# Reading single swaps on an antibody against a DUF4440 domain-containing protein

The target is a DUF4440 domain-containing protein from Bacilli, and the binder is an antibody Fv.

Target sequence: MIDYEILHLKNEYRVNGDYIKVLHPDFREIGASGRMTTMSDYHGLKLPPSDLEVLDYKVTELSEGCRLSTYTLVDKMDGRKTNRSSIWVTYDNDWKMIFHQGTVVN

Starting antibody, heavy and light chains: VH: QVQLQQSGPELVRPGVSVKISCKGSGYLHRYQYNHWVKQSHAKSLEWIGVFDSYDDKINYNQKFKGRATMTVDKSSSTAYMELARLTSEDSAIYYCARTVEIDLFNYYTMYWGQGTSVTVSS VL: DIVLTQSPASLAVSLGQRATISCRASESLTKSFRRYLNWFQQKPGQPPKLLISAARRRQSGVPARFIGSGSGTDFSLNIHPVEEDDTAMYFCQQYYKDPLTFGGGTKLEIK

A model of the two together, with the target as the first chain:
């Protein structure tokens, strides 16, 4: 799962908008602010590059074709540290992120 | 491409109110903070307040509380700011600005309107 | 209210040289490893444009020659090499607590 997780974090995918390719059509996120976003909120959005580090990556298979990942993400450009969870499902012969949640680490 | 289009210039007498509009176009994230900012003749910038489009909560700068009224029409993606009881000290350029934060990508950006000139003449 | 003190008030720099603009906050702008400081560029007759968020994070389309740095109460914007298009006012702004406040601005000119 880590190879799929880091795809949406790679600067190549961020700056050209290709990060959206790892998202399931029914994707939703609960952000650290408590706000919810959906797939339509990312349409046409290109992101600036960043310097991201993934720590303590763990995967639990919840069922066939459904996996939970948890990790700590450090953004070295601004020092932000968050604990993250993602739910990945099989979709269209690939793995897609259907859910993401972030929590700020104090 | 996101654009914020503000209403045109206002020339008003002291004591009246002005209502400025700010219409957004393009793909705008629904979880926007709608800010209003005053820029005086001395080029100084003052924050008037913010309307949080997620929960409709409003925070005013105390300096403007009671005179400024901010509203948002979400269906038209239009923010409004009304400033009451104008004096010559209110003559300035007024900007709308919208901030967007997306936690999945640790992403933050800000869009600005072109500004609305308000002139209060006696 | 958090006071932001910018220096210098005005700066004249030759093409290709380095411009350094300082912003000092009356209290720390850092919480949970994040730095709540923005840098804006404002050219004559135009609205402000966000260059850098979180003290160090360049916005999309901003050239790499713009570098934000600092933490706590002391922040800087470095522009190297300076180009003719960089002639503008530059403002820092904090979004750590309400009311949001701006620095007094720095005018950058190419000499």
């Amino acid at each position: 799962m880590i190879d799929y997780e880091i795809l949406h974090l790679k600067n190549e995918y961020r700056v050209n908008g290709d990060y959206i390719k790892v998202l399931h059509p029914d994707f939703r996120e609960i952000g650290a602010s408590g706000r919810m976003t959906t797939m339509s909120d990312y349409h046409g959005l290109k992101l600036p590059p960043s310097d991201l580090e993934v720590l303590d990556y763990k995967v639990t298979e919840l069922s066939e074709g459904c996996r939970l990942s948890t990790y700590t993400l450090v953004d070295k450009m601004d020092g932000r540290k968050t604990n993250r969870s993602s739910i990945w499902v099989t979709y269209d012969n690939d793995w897609k992120m259907i859910f993401h949640q972030g929590t700020v680490v104090n | 491409q996101v654009q914020l289009q503000q209403s045109g210039p206002e020339l008003v007498r002291p004591g009246v109110s002005v209502k400025i509009s700010c219409k957004g176009s393009g793909y705008l994230h629904r979880y926007q903070y709608n800010h209003w900012v005053k820029q005086s003749h001395a080029k100084s910038l003052e924050w008037i307040g913010v309307f949080d489009s997620y929960d409709d909560k409003i925070n005013y700068n105390q300096k403007f509380k009671g005179r400024a009224t901010m509203t948002v029409d979400k269906s038209s993606s239009t923010a409004y700011m009304e400033l009451a009881r104008l004096t010559s000290e209110d003559s300035a350029i007024y900007y709308c600005a919208r901030t967007v934060e997306i936690d999945l990508f640790n992403y933050y950006t800000m869009y600005w309107g072109q500004g609305t000139s308000v002139t209060v003449s006696s | 209210d958090i006071v932001l003190t910018q220096s210098p008030a005005s700066l004249a720099v030759s093409l290709g040289q380095r411009a350094t603009i300082s912003c000092r906050a009356s209290e720390s702008l850092t919480k949970s490893f994040r730095r709540y400081l923005n840098w804006f560029q404002q050219k004559p007759g135009q609205p402000p444009k966000l260059l850098i968020s979180a003290a160090r994070r360049r916005q999309s389309g901003v050239p790499a020659r713009f570098i934000g740095s600092g933490s706590g109460t002391d922040f800087s914007l470095n522009i190297h090499p300076v180009e003719e298009d960089d002639t503008a006012m530059y403002f820092c702004q904090q979004y750590y607590k309400d009311p949001l406040t701006f620095g007094g601005g720095t005018k950058l000119e190419i000499k």

Every structure and binding outcome described here was computed by a structure prediction model; none was measured. Residues are numbered sequentially along each chain, not by an antibody scheme.

1. Does the light-chain swap R58→L leave predicted binding unchanged? Yes, it is about the same, so the starting design stays the running best. This CDR-L2 residue only grazes target M77, and the leucine does no more. Elsewhere, heavy-chain Y27 gains a hydrogen bond to the backbone of target Y42, and light-chain R34 gains a salt bridge with target D78, yet neither shifts the outcome. A likely reading is that a side chain with so little contact has little to lose.

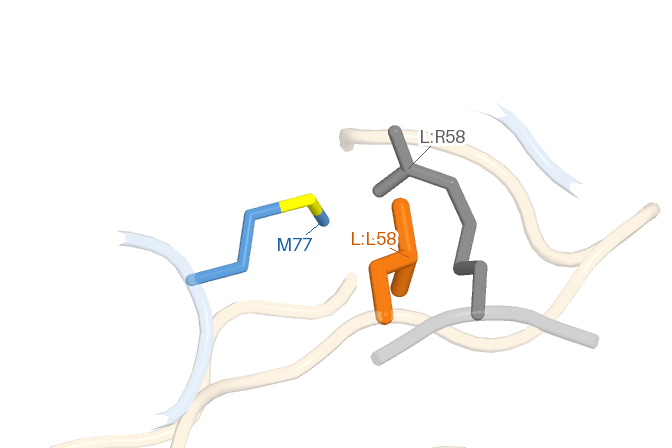
Light-chain R58→L near target M77, with the old side chain in gray, the new one in orange and the target's residues in blue. Each close-up shows one of several predicted models, with close polar atoms joined by dashes; the discussion ignores those that don't recur across predictions.

2. If light-chain S32→N were the only difference from the running best, would predicted binding remain the same? Yes, about the same, and the mutant is not carried forward. In CDR-L1, S32 hydrogen-bonds to target N106 and rests against it, and the asparagine keeps both contacts. Heavy-chain Y31 loses its packing against target R35. Both side chains are small and polar, which probably explains why one can stand in for the other.

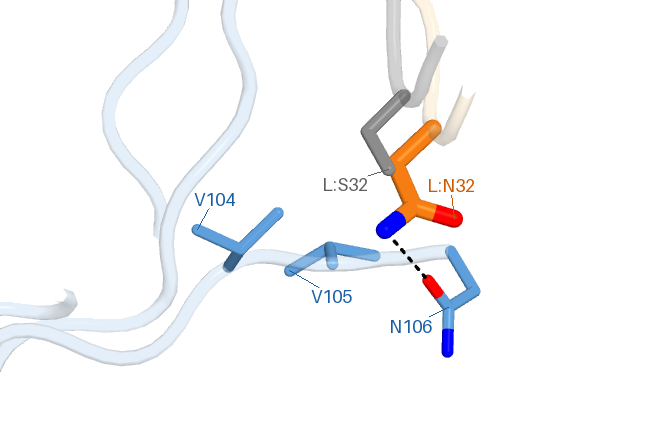
Light-chain S32→N beside target V104, V105 and N106.

3. In the computational model, does light-chain R34→Y tighten or loosen the complex with the target? It tightens the complex, a plain gain, and this mutant becomes the running best. The CDR-L1 arginine lies against target R80, placing two positive charges close together. The tyrosine lies against both target D78 and R80. Nearby in CDR-L2, R56 gains hydrogen bonds to the backbone of target K76 and M77, while heavy-chain Y33 loses its hydrogen bond to target R35. Removing the like-charge clash is a plausible cause of the gain.

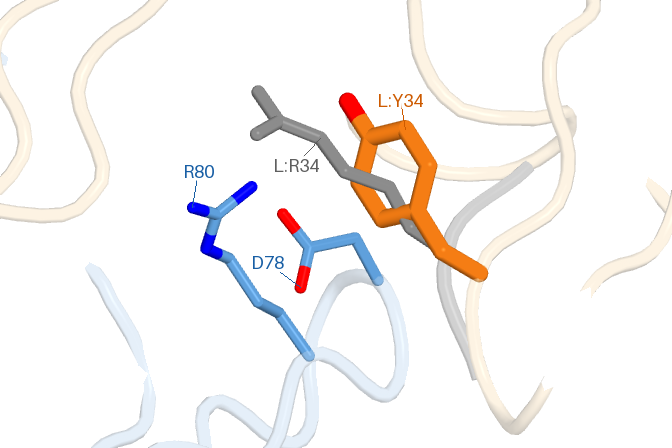
Light-chain R34→Y beside target D78 and R80.

4. If it isn't too much trouble, could you say whether light-chain R57→H is likely to hurt the interaction with the target? Yes, the model expects it to hurt badly, and the running best stands. In CDR-L2, R57 forms salt bridges with target D75 and D78, hydrogen-bonds to target S50 and rests against M77. With histidine the model cannot settle on a placement for the complex, so no new contacts can be read. Histidine is shorter and mostly uncharged at neutral pH, so it probably cannot replace arginine between two acids.

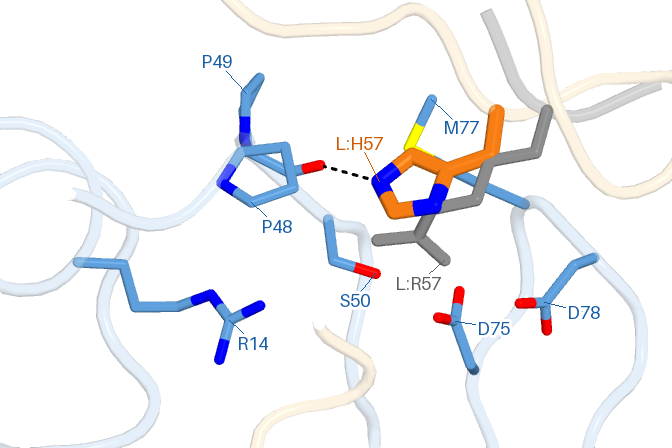
Light-chain R57→H among target R14, P48, P49, S50, D75, M77 and D78.

5. Would the heavy-chain D52→S mutant bind the target less well than the running best? Yes, much less well by prediction, and it is set aside. D52, in CDR-H2, makes a salt bridge with target R35. Once serine takes its place, the modelled complex has no dependable arrangement from which to read contacts. Serine carries no charge, so the likely loss is the acid that answers R35.

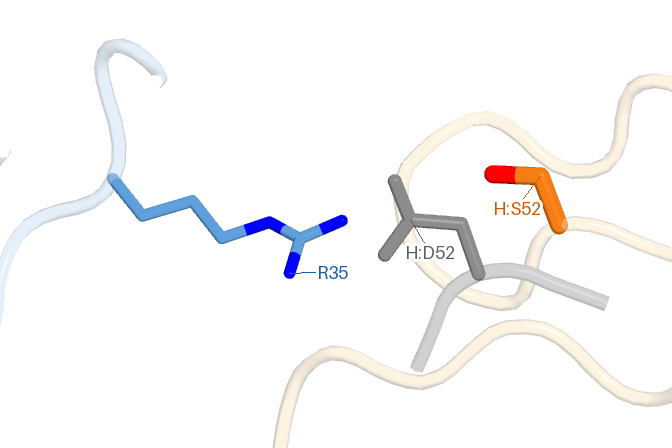
Heavy-chain D52→S facing target R35.

6. Does the heavy-chain swap D52→E leave predicted binding unchanged? No, binding goes down by a large margin, and D52 is retained. The starting contact is the same salt bridge with target R35. Glutamate is also an acid, yet the model again fails to place the complex reliably. Charge alone therefore seems not to be enough; glutamate's extra length may not suit this spot, though without a trustworthy pose that remains a guess.

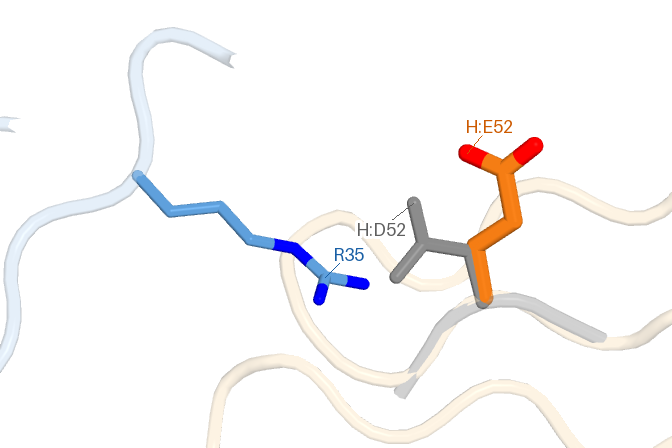
Heavy-chain D52→E facing target R35, with the mutant laid onto the earlier design's pose.

7. If heavy-chain Y54→K were the only difference from the running best, would predicted binding remain the same? No, it would decrease sharply, so the running best is kept. Y54 sits in CDR-H2, where its ring rests against target R35 and its side chain hydrogen-bonds to the backbone of target M36. The lysine mutant yields no pose worth trusting. Lysine has no ring and brings a positive charge towards a positively charged arginine, which plausibly accounts for the drop.

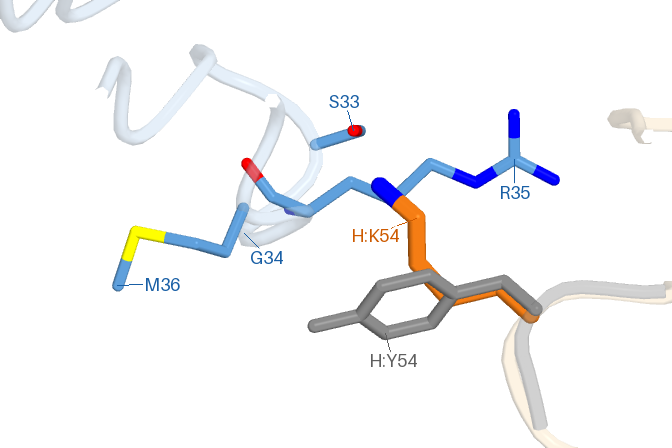
Heavy-chain Y54→K near target S33, G34, R35 and M36, with the mutant laid onto the earlier design's pose.

8. In the computational model, does heavy-chain L28→N tighten or loosen the complex with the target? Neither; predicted binding is about the same, and the swap is not kept. Position 28, in CDR-H1, has no lasting contact with the target as leucine or as asparagine. Around it, heavy-chain Y27 and I102 gain packing against target L45, and Y54 gains packing against M36, while light-chain R56 loses its hydrogen bond to the backbone of K76. With no direct contact at stake, a neutral result is unsurprising.

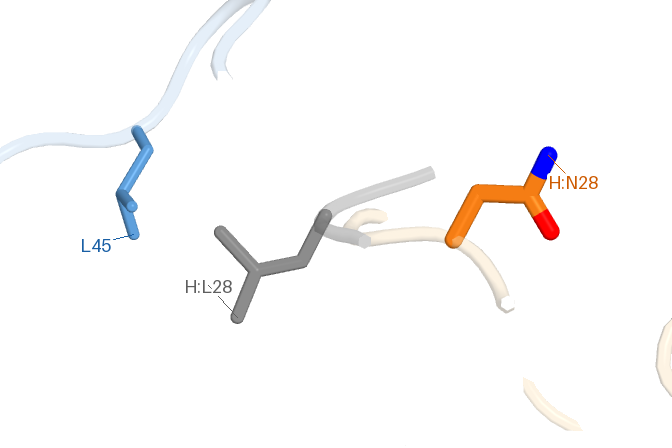
Heavy-chain L28→N, with target L45 drawn.

9. Could you say, if it isn't a bother, whether heavy-chain D103→Y is likely to hurt the interaction with the target? No, predicted binding probably stays the same, and the running best does not change. In CDR-H3, the D103 side chain hydrogen-bonds to the backbone of target A32 and S33 and makes a salt bridge with target R80. Tyrosine loses all of these, but still rests against G31 and A32 and adds T82, G102 and V104. Heavy-chain E101 also picks up a salt bridge with R80. The wider packing may offset the lost polar contacts.

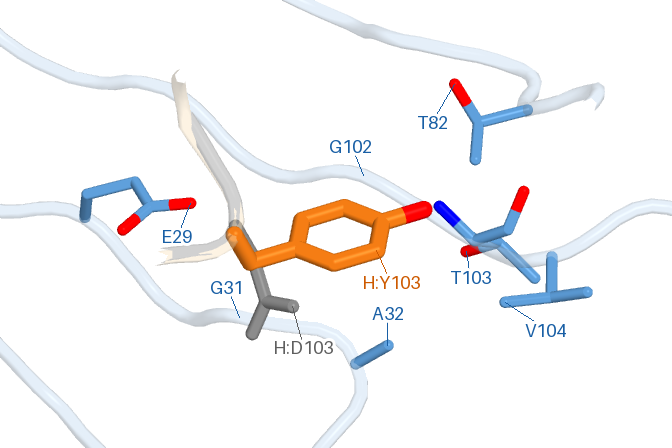
Heavy-chain D103→Y among target E29, G31, A32, T82, G102, T103 and V104.

10. Would the light-chain F33→H mutant bind the target less well than the running best? No, about as well by prediction, and F33 stays. This CDR-L1 phenylalanine lies against target K81. The histidine gives that up and only brushes D78 and G79. Heavy-chain Y33 regains its hydrogen bond to target R35, while heavy-chain Y107 loses packing against L45. The phenylalanine's contact with K81 seems to be worth little.

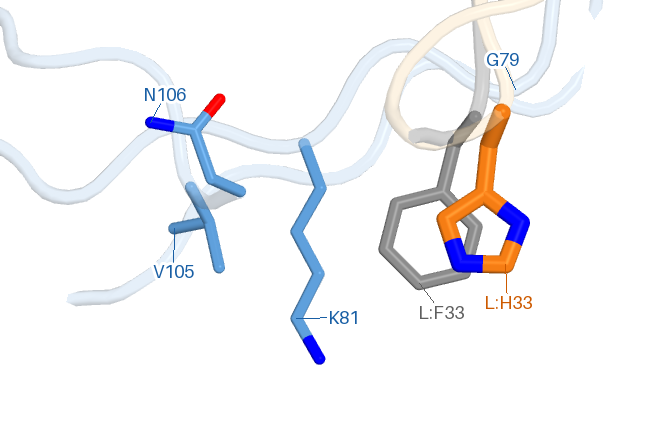
Light-chain F33→H near target G79, K81, V105 and N106.

11. Does the light-chain swap F33→N leave predicted binding unchanged? No, binding goes up, a plain gain, and the mutant becomes the running best. The packing against target K81 disappears, and the asparagine side chain instead hydrogen-bonds to the backbone of target G79. Heavy-chain I102 gains packing against L45, but heavy-chain D103 loses its salt bridge with R80. The new hydrogen bond, which histidine did not make, is a reasonable candidate for the improvement.

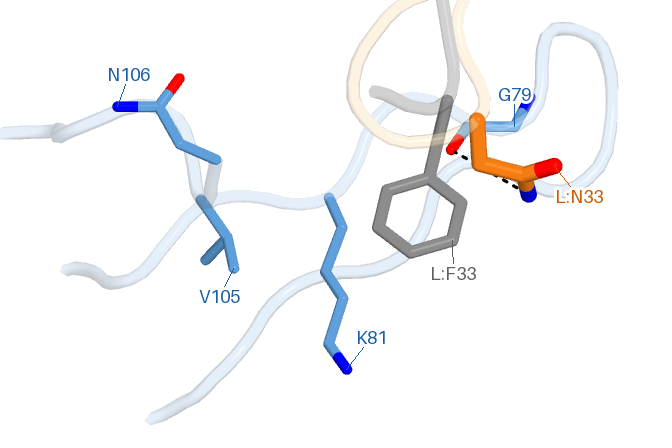
Light-chain F33→N near target G79, K81, V105 and N106.

12. If heavy-chain N106→W were the only difference from the running best, would predicted binding remain the same? Yes, about the same, and the asparagine is kept. In CDR-H3, this N106 hydrogen-bonds to target D75, D78 and R80. Tryptophan drops those bonds and spreads over target A32, R80, T82 and V104. Heavy-chain F105 also loses its backbone hydrogen bond to target R14. Broad contact from a large aromatic ring may make up for the lost polar bonds.

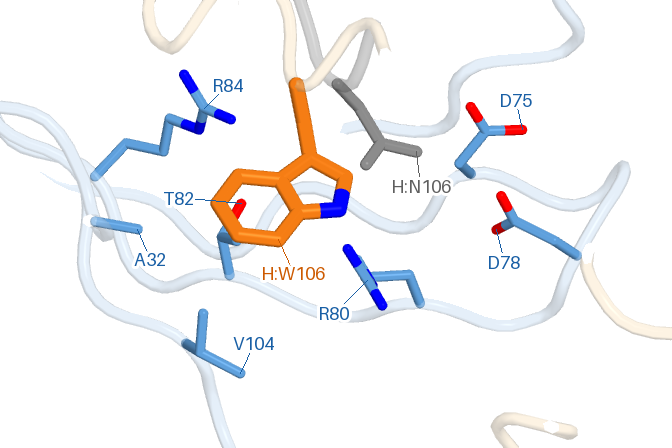
Heavy-chain N106→W among target A32, D75, D78, R80, T82, R84 and V104.

13. In the computational model, does light-chain R56→S tighten or loosen the complex with the target? It loosens the complex, a plain loss, and R56 remains. This CDR-L2 arginine rests against target D78, whereas the serine reaches only the edge of M77. Heavy-chain L104 gains packing against Y42, without rescuing the prediction. Serine is short and uncharged, so it probably forfeits a favorable pairing with the acidic D78.

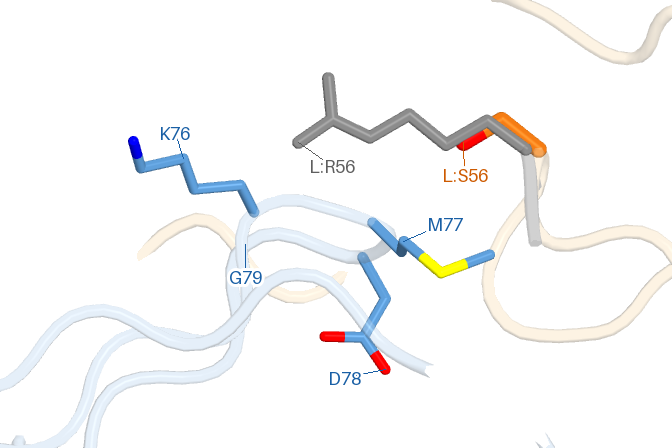
Light-chain R56→S near target K76, M77, D78 and G79.

14. Might I ask whether heavy-chain Y54→I is likely to hurt the interaction with the target? Yes, it likely does, with a plain drop in predicted binding, so the tyrosine stays. Isoleucine still rests against target R35, but the hydrogen bond to the backbone of M36 is gone. Isoleucine has neither a ring nor a polar group, so it probably cannot do both of tyrosine's jobs.

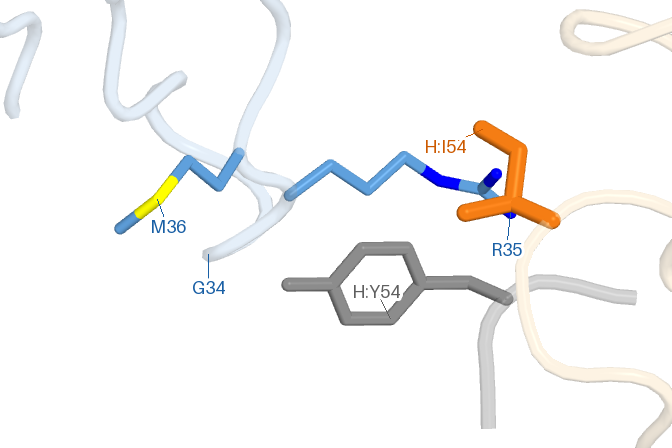
Heavy-chain Y54→I beside target G34, R35 and M36.

15. Would the heavy-chain L104→I mutant bind the target less well than the running best? No, about as well by prediction, and the leucine is retained. In CDR-H3, L104 lies against target F27, E29 and H100, with backbone hydrogen bonds to E29 and R84. Isoleucine loses the F27 contact and the bond to E29 but keeps the rest. Heavy-chain D103 gains a hydrogen bond to S33. The two side chains are similar in size and both greasy, which fits the small effect.

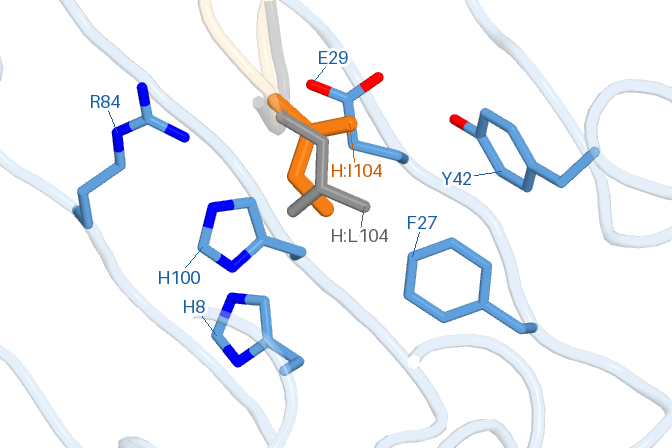
Heavy-chain L104→I among target H8, F27, E29, Y42, R84 and H100.

16. Does the heavy-chain swap N106→P leave predicted binding unchanged? Yes, about the same, and the running best carries on as it was. Proline gives up the side-chain hydrogen bonds to target D75, D78 and R80, and rests against L52, L73 and D75 instead. As with tryptophan, the F105 backbone bond to R14 is lost. New contact with two greasy leucines may compensate for the missing polar bonds.

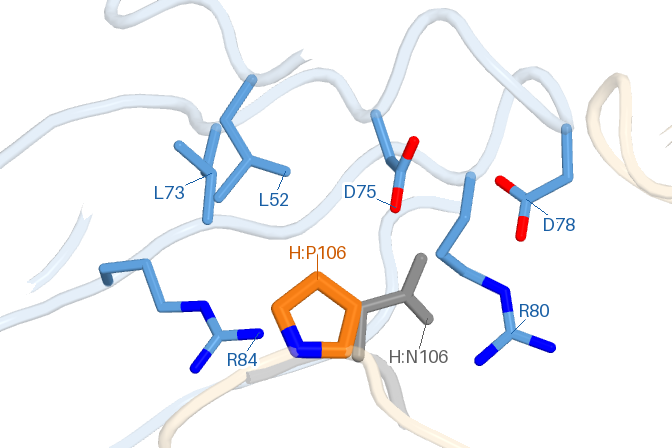
Heavy-chain N106→P among target L52, L73, D75, D78, R80 and R84.

17. If heavy-chain Y54→F were the only difference from the running best, would predicted binding remain the same? No, it would decrease, a plain loss, and Y54 holds its place. Phenylalanine keeps the ring against target R35 but loses the hydrogen bond to the backbone of M36. Heavy-chain Y27 gains contacts with Y42 and H43, which do not make up the difference. Since only the hydroxyl group is removed, its hydrogen bond probably matters.

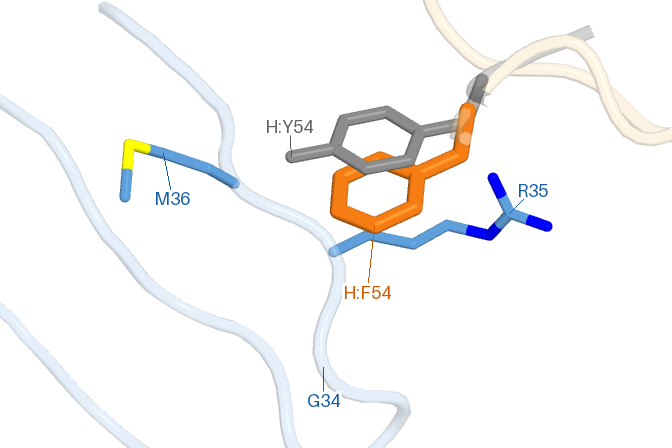
Heavy-chain Y54→F beside target G34, R35 and M36.

18. In the computational model, does heavy-chain F105→V tighten or loosen the complex with the target? It tightens the complex, by a large margin, and the mutant becomes the running best. In CDR-H3, F105 lies against target Y19, Y42 and L47. Valine gives up Y19 but keeps the other two, along with the backbone hydrogen bond to R14. Next door, L104 loses F27 and gains G31, R84 and Q101. The smaller side chain may let its neighbor settle more closely, though the contacts do not fully explain so large a gain.

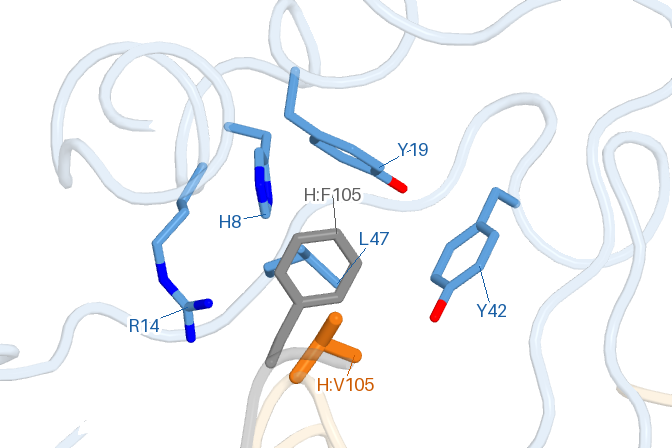
Heavy-chain F105→V among target H8, R14, Y19, Y42 and L47.

The overall best is this last mutant, which combines light-chain R34→Y, light-chain F33→N and heavy-chain F105→V. It is predicted to bind far better than the starting antibody.

Final antibody, heavy and light chains: VH: QVQLQQSGPELVRPGVSVKISCKGSGYLHRYQYNHWVKQSHAKSLEWIGVFDSYDDKINYNQKFKGRATMTVDKSSSTAYMELARLTSEDSAIYYCARTVEIDLVNYYTMYWGQGTSVTVSS VL: DIVLTQSPASLAVSLGQRATISCRASESLTKSNYRYLNWFQQKPGQPPKLLISAARRRQSGVPARFIGSGSGTDFSLNIHPVEEDDTAMYFCQQYYKDPLTFGGGTKLEIK

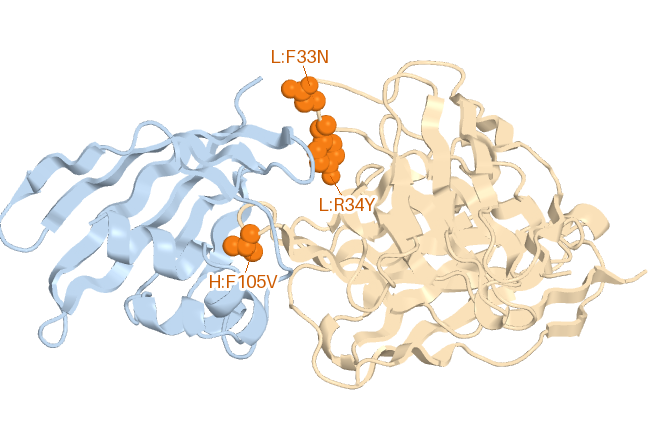
The whole final complex, with the target in pale blue, the binder in pale orange and the side chains that differ from the start as orange spheres.

What does this target want from a binder? The predictions favor matching its charges precisely. Target R35 calls for heavy-chain D52: neither uncharged serine nor the longer glutamate is tolerated. Beside it, heavy-chain Y54 should stay tyrosine, whose ring meets R35 and whose side chain bonds to the backbone of M36. Phenylalanine and isoleucine cost something there, and lysine costs far more.

On the light chain, target D75 and D78 favor arginine at position 57, where histidine fails badly. Arginine at 56 also beats serine. Near target R80, however, another positive charge is best avoided: tyrosine outperforms arginine at position 34. At position 33, asparagine beats phenylalanine, while histidine only matches it. Its hydrogen bond to G79 is a tentative explanation, because the final model shows the residue resting against G79 without that bond.

In CDR-H3, the predictions favor compact, greasy valine over phenylalanine at 105, against target Y42 and L47. Position 104 accepts leucine or isoleucine, though isoleucine was tried only before valine arrived. Positions 103 and 106 tolerate very different side chains, so their polar bonds look replaceable. Heavy-chain 28 and light-chain 32 and 58 also gave neutral results, each from a single swap. Heavy-chain R30 and Y33 and light-chain R35 make polar contacts in the final model, but were never varied, so their importance remains open.